Side-chain changes in a minibinder for a DUF302 protein

The target is a DUF302 domain-containing protein from Parachlamydiales.

Target sequence: MNDSLIVYESPYSVLETTDRIKEVLKKKSIKLFTLIDHSVEAKDNGLDLNEEKLLIFGDPKVGTYLMQENPEIGLELPLKILIWGENGKTRIAHQNLNALKNRYNIVTHAKILENMSLGLPQLITHSLK

Starting binder: SKSDKLFVLPIPFKKDGKNYVVLIMANEDLYEKLKKFVKKDIKSPSNIDLFIKSLGKNKEDTKIYIFPEDSDDVEEITVEELKELLKKQD

Co-folded model of the target and the binder:
Amino acid sequence: MNDSLIVYESPYSVLETTDRIKEVLKKKSIKLFTLIDHSVEAKDNGLDLNEEKLLIFGDPKVGTYLMQENPEIGLELPLKILIWGENGKTRIAHQNLNALKNRYNIVTHAKILENMSLGLPQLITHSLK
Amino acid sequence: SKSDKLFVLPIPFKKDGKNYVVLIMANEDLYEKLKKFVKKDIKSPSNIDLFIKSLGKNKEDTKIYIFPEDSDDVEEITVEELKELLKKQD
Repeated sequence: MNDSLIVYESPYSVLETTDRIKEVLKKKSIKLFTLIDHSVEAKDNGLDLNEEKLLIFGDPKVGTYLMQENPEIGLELPLKILIWGENGKTRIAHQNLNALKNRYNIVTHAKILENMSLGLPQLITHSLK
Repeated sequence: SKSDKLFVLPIPFKKDGKNYVVLIMANEDLYEKLKKFVKKDIKSPSNIDLFIKSLGKNKEDTKIYIFPEDSDDVEEITVEELKELLKKQD
């Protein structure tokens, strides 16, 4: 329950899906800290992995209030979106951010997690139109 | 699995000339069932009734949100509210 993933199907390739999400992050002025290309890392070490990319992004103005309330939630930040290929389909996933309230005893700033939990699905859905 | 994954099913619709998206978050089994209804013509009264019946049977396991496509405004709605929206879509 506390470890739920929120999962989406994309009609685009892993590469196109990733580029679309990056573009929406840019338009919303949300910082992309890094992209980790798991399949390239695997290939560079002689291993085979279907396309899989991890976007690490965030807004320090929002995350700082959460970490001020409970520093341990910093283990879950910045936010992450995973995009991968599975049986000819592209999937997207992220954490259930609303579930972090009880896991990290966030009470004072619970609204921040509630807002993030709604905003991330909107961002992803917008990128796939 | 009950606690491992929630799948998001987006349903675009138009009402009074404005574009909206409904997001249904559901476990994998329900998501696969609902996806089949969306692939059919969701404007058909019989398909709407079947779709709503499936949601109603599982309302404790779902969350339904609606937002305008060009806005950050988000509202949680009930299965009954979704039924009325689908029947009145453009």

All structures are computed, and every statement about binding rests on a prediction of the interface, not a measurement.

(1) L6E+F67Y leaves predicted binding about the same, and the starting design remains the running best. On the binder's first strand, E6 keeps the backbone hydrogen bonds to target L5 and V7 and adds a bond to target S4. On the third strand, Y67 still rests against target Q122 but loses T125. These gains and losses may cancel.

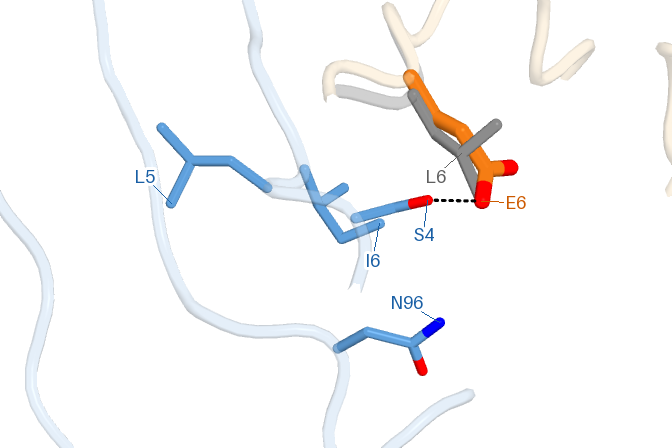
L6E near target S4, L5 and I6, with the old side chain gray, the new one orange and target residues blue. The close-ups each come from a single predicted structure, whose polar contacts are dashed; only those that persist from model to model count as bonds in the text.

(2) L23E+V74I is computed to be unfavorable. E23, on the second strand, stays against target P121 but trades packing on T125 for a hydrogen bond, while I74 keeps target L118 and loses Q122. A carboxylate against this helix may cost more in desolvation than the bond repays.

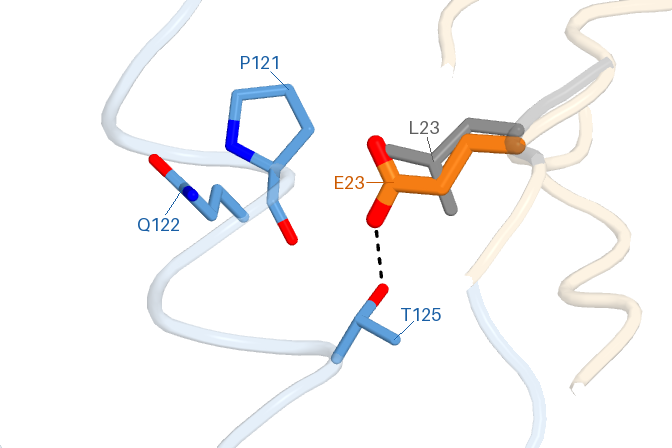
L23E with target P121, Q122 and T125.

(3) The modelled interface deteriorates with K2N+L23Y+Y31I+E32L. Y23 hydrogen-bonds to the backbone of target L118 but gives up T125. In the binder's first helix, I31 loses the tyrosine's packing on target E9, and L32 removes a like charge near that glutamate. Position 2 makes no steady contact either way. The lost packing plausibly outweighs the relief of repulsion.

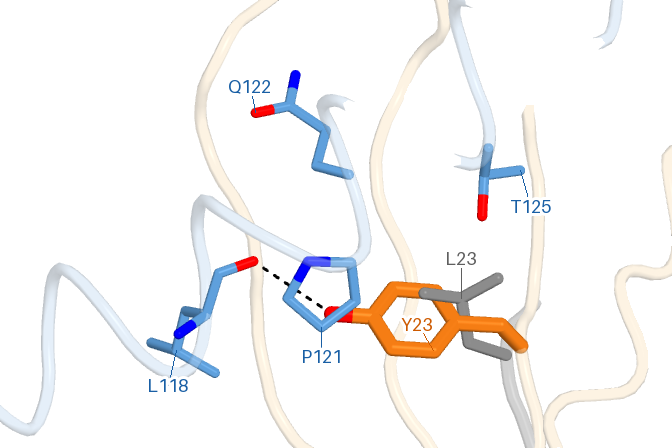
L23Y with target L118, P121, Q122 and T125.

(4) V8W+E69N+D72E is strongly disfavored by the calculation, which cannot place the mutant reliably. In the running best, binder V8 pairs with the backbone of target V7 and lies against Y8, and tryptophan may be too bulky there. The loop swaps could also matter, since D72 forms a salt bridge with target K28, though E69 only grazes the target.

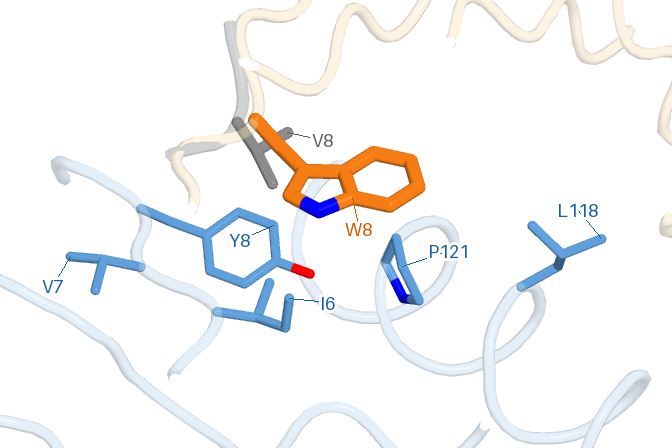
V8W with target I6, V7, Y8, L118 and P121.

(5) L6I+L23K is predicted to weaken binding greatly, leaving no trustworthy pose. Isoleucine generally suits a strand, so suspicion falls more on the lysine, which puts a charge where leucine covers target P121 and T125. Neither swap is tested alone.

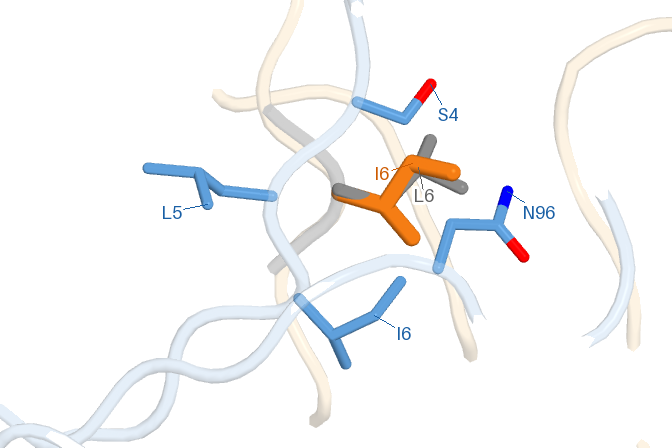
L6I with target S4, L5 and I6.

(6) L6T+L23M+M25F+N27P is favored by the calculation and becomes the running best. T6 preserves the strand pairing and the contact with target I6, hydrogen-bonds to S4 and reaches M1. M23 lies against target P121 and Q122, F25 takes over the methionine's contact with P121, and P27 makes no steady contact in its loop. A flexible nonpolar chain beside an aromatic ring may fit the target helix better, although the credit belongs to the whole set.

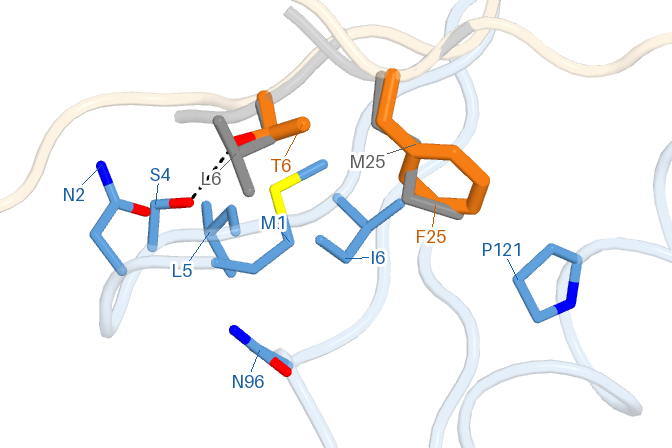
L6T and M25F with target M1, S4, L5, I6 and P121.

(7) F25A+Y31K is expected to hurt considerably. Alanine no longer reaches target P121. K31 replaces packing on target E9 with a salt bridge, but also brings positive charge close to target R91. Binder F7 and P10 pick up contacts, which apparently cannot make up for the two missing rings.

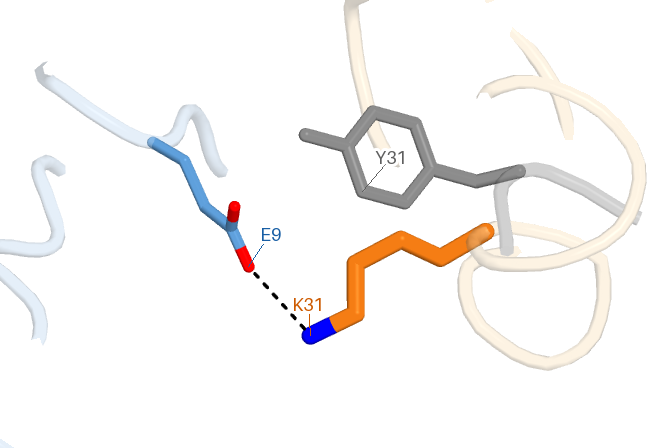
Y31K with target E9.

(8) D4P+F7A is predicted to weaken binding. The loop residue D4 only brushes the target's N-terminal end, and proline makes no steady contact there. The clearer loss is on the first strand, where F7 lies across target V7 and R91 and alanine scarcely reaches V7.

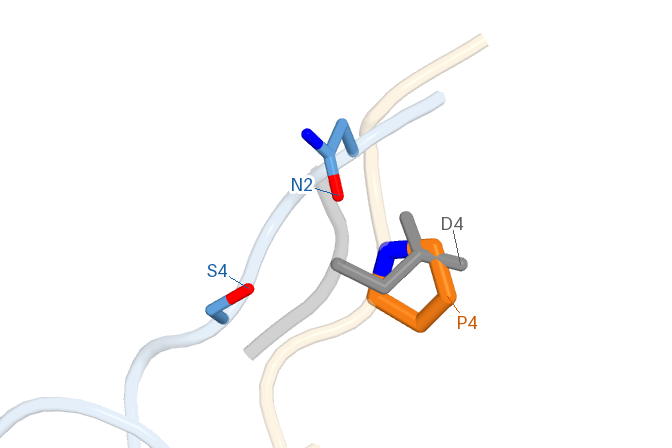
D4P with target N2 and S4.

(9) With T6F+F67N the modelled interface is essentially unchanged, and the running best stands. F6 keeps the backbone bonds to target L5 and V7 and leans on S4, giving up the threonine's other contacts. N67 nearly lets go of target Q122, while binder M23 gains T125. Position 6 seems to contribute mainly through its backbone.

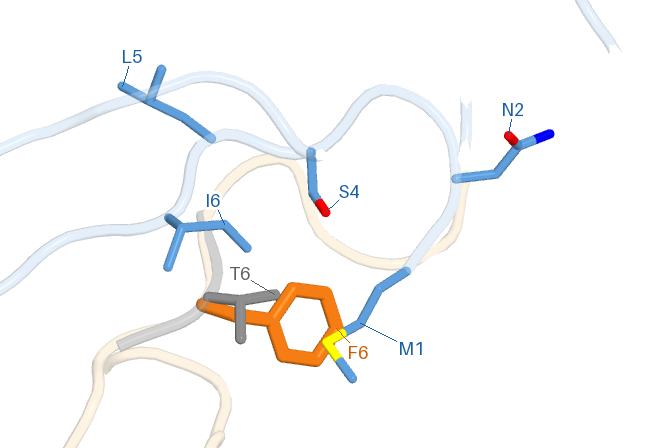
T6F with target M1, S4, L5 and I6.

(10) F25A+F67L+E69R+S71E is computed to be highly unfavorable, and its binding mode is uncertain. Alanine again removes the ring that covers target P121, and arginine reverses the charge of a loop residue paired with target K129. Both are plausible causes, though the swaps at 67 and 71, beside target Q122, cannot be excluded.

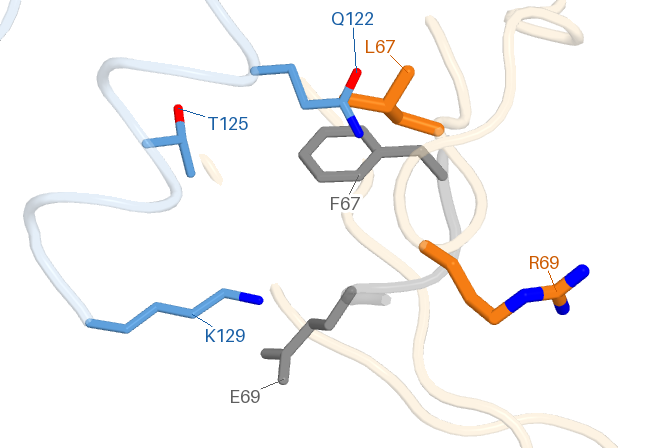
E69R and F67L with target Q122, T125 and K129.

(11) The modelled interface deteriorates sharply with D4E+V21A+Y31R+S71A. E4 and A71 make backbone hydrogen bonds with target S4 and Q122 respectively, while A21 loses a marginal contact with T125. Like the earlier lysine, R31 forms a salt bridge with target E9 while approaching R91. This repetition suggests that a cation is a poor substitute for the tyrosine, but the contacts do not fully explain so large a drop.

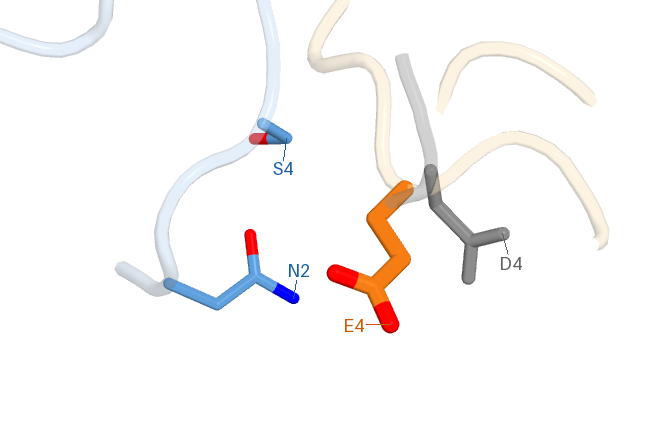
D4E with target N2 and S4.

(12) P12N+I48L+P68A is expected to help, and this mutant is carried forward as the running best. N12 just reaches target K129, positions 48 and 68 have no steady target contact, and binder M23 gains T125. The contacts explain little here. Removing prolines from the first and third strands may let the binder's sheet settle more easily.

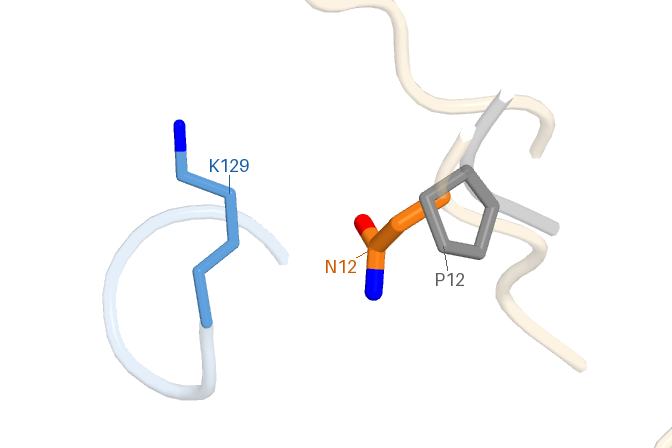
P12N with target K129.

(13) The calculation strongly disfavors F7A+M23S+E69D+S71Q. D69 retains the salt bridge with target K129, and Q71 the backbone bond to Q122. However, A7 loses target R91 and most of its hold on V7, and S23 withdraws from P121 and Q122 and hardly meets T125. Binder D4 also loses its pairing with target L5. Stripping nonpolar surface from both the target's strand and its helix is the likely cause, despite a new salt bridge from binder E28 to R91.

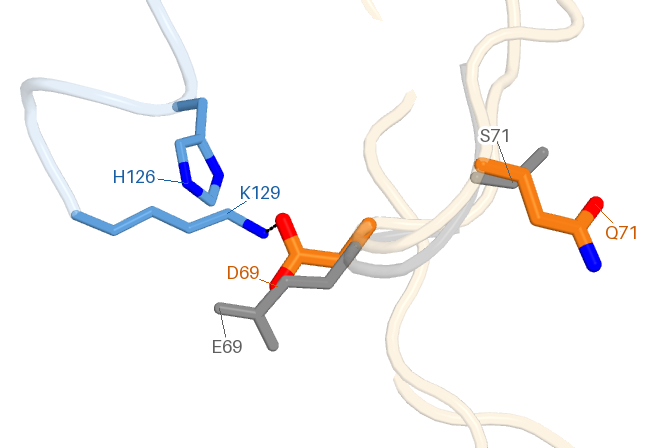
E69D and S71Q with target H126 and K129.

(14) K5E+K35R+D61I+E69D is computed to be unfavorable. E5 still lies on target V7, D69 still pairs with K129, and position 61 stays clear of the target. R35, in the first helix, loses the lysine's salt bridge to target E9 yet remains near the like-charged K89, which may explain the decline. Binder D4 also shifts its bonding from target L5 to S4, and Y31 trades packing on E9 for a hydrogen bond.

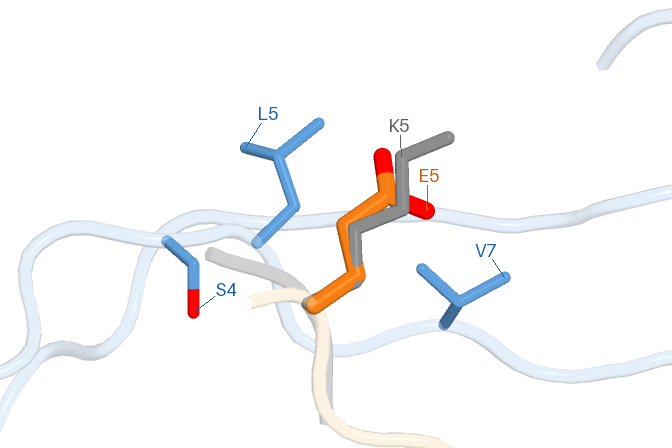
K5E with target S4, L5 and V7.

(15) V21T+F67Y is predicted to strengthen binding and gives a new running best. Where valine only skims the target, T21 hydrogen-bonds to K129. Y67 keeps the ring against target Q122 and adds hydrogen bonds to T125 and the backbone of Q122 and H126. The hydroxyls appear well matched to the polar end of this helix. F67Y brings no net gain alongside L6E in the first mutant, so its value may depend on the surrounding residues.

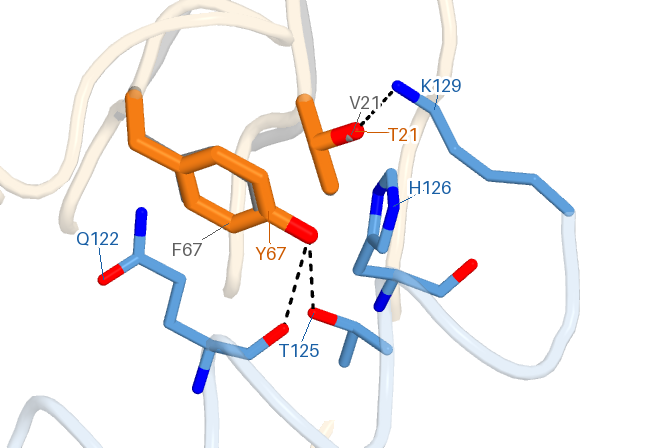
F67Y and V21T with target Q122, T125, H126 and K129.

(16) F7I+V8I is expected to hurt. Binder I8 keeps the valine's contacts and adds target I6, whereas I7 holds target V7 but loses R91. An aromatic face may be needed to cover that arginine, although crowding at position 8 is also possible.

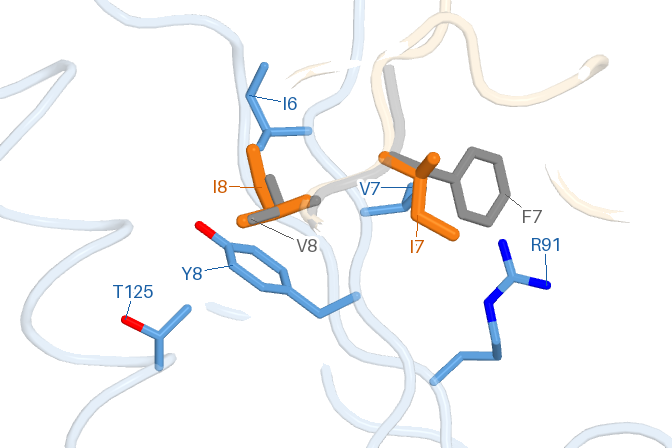
V8I and F7I with target I6, V7, Y8 and R91.

(17) D4N+F7D+V8Y+P10L is predicted to weaken binding severely, and no dependable pose emerges. In the running best, these binder positions pair with the target's strand or cover its V7, R91, Y8 and T125. Aspartate removes the ring at 7, and tyrosine, like the earlier tryptophan, may overfill position 8.

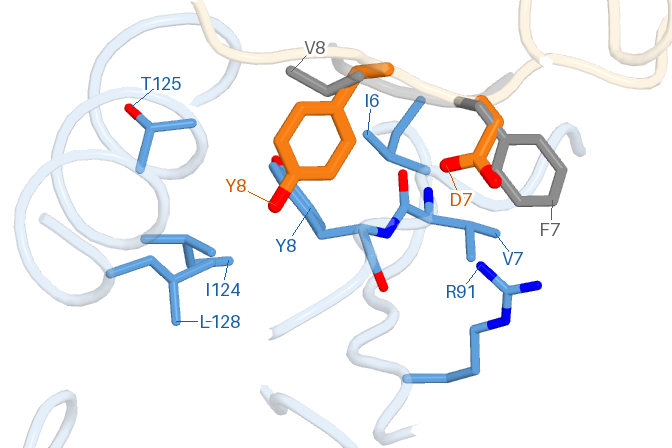
V8Y and F7D, laid onto the earlier design's pose, with target I6, V7, Y8, R91 and T125.

(18) L50D+E69D is computed to be roughly neutral and is not carried forward. Position 50, in the second helix, has no steady target contact before or after. D69 forms a salt bridge with target K129, which the glutamate in this design only grazes. The bridge may be too exposed to add much, or D50 may offset it.

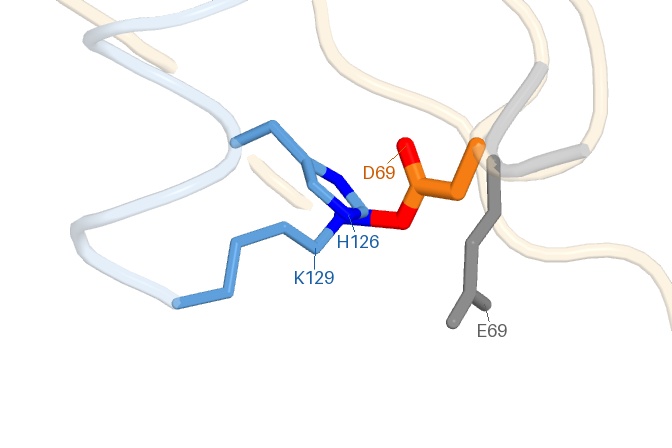
E69D with target H126 and K129.

The best design overall is mutant 15, which carries L6T+P12N+V21T+L23M+M25F+N27P+I48L+F67Y+P68A. Its interface is modelled with confidence, and it is predicted to bind far better than the starting design.

Final binder: SKSDKTFVLPINFKKDGKNYTVMIFAPEDLYEKLKKFVKKDIKSPSNLDLFIKSLGKNKEDTKIYIYAEDSDDVEEITVEELKELLKKQD

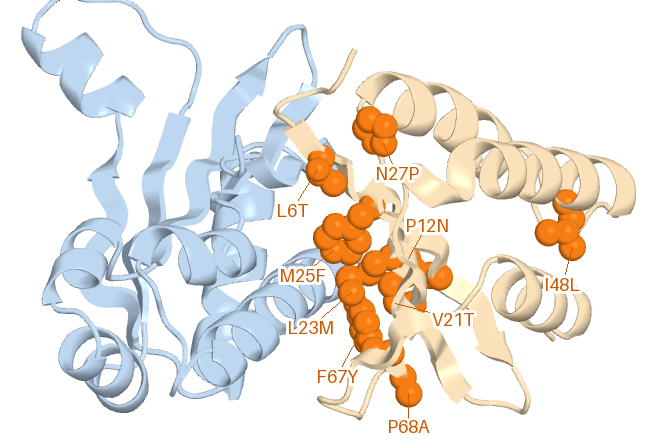
The final complex, with the target pale blue, the binder pale orange and side chains that differ from the start as orange spheres.

The predictions favor a binder that pairs its backbone, through positions 4, 6 and 8, with target L5 and V7 while covering the neighboring helix. Position 6 accepts varied side chains, but position 7 appears to need an aromatic ring over target V7 and R91, and position 8 a compact residue such as valine. Against the helix, the favored arrangement is nonpolar M23 and F25 on target P121, with binder Y65 and V74 on L118 and the hydroxyls of T21 and Y67 bonding to the stretch from Q122 to K129. At the edges, binder K35 and D72 keep salt bridges with target E9 and K28.

The calculations argue against shrinking positions 7 or 25, enlarging position 8, placing charged or small polar residues at 23, and putting a cation at 31 near target R91. Because the swaps come in groups, these preferences are inferences, but throughout the series a new salt bridge or hydrogen bond does not rescue the predicted binding of a mutant that loses its main nonpolar contacts.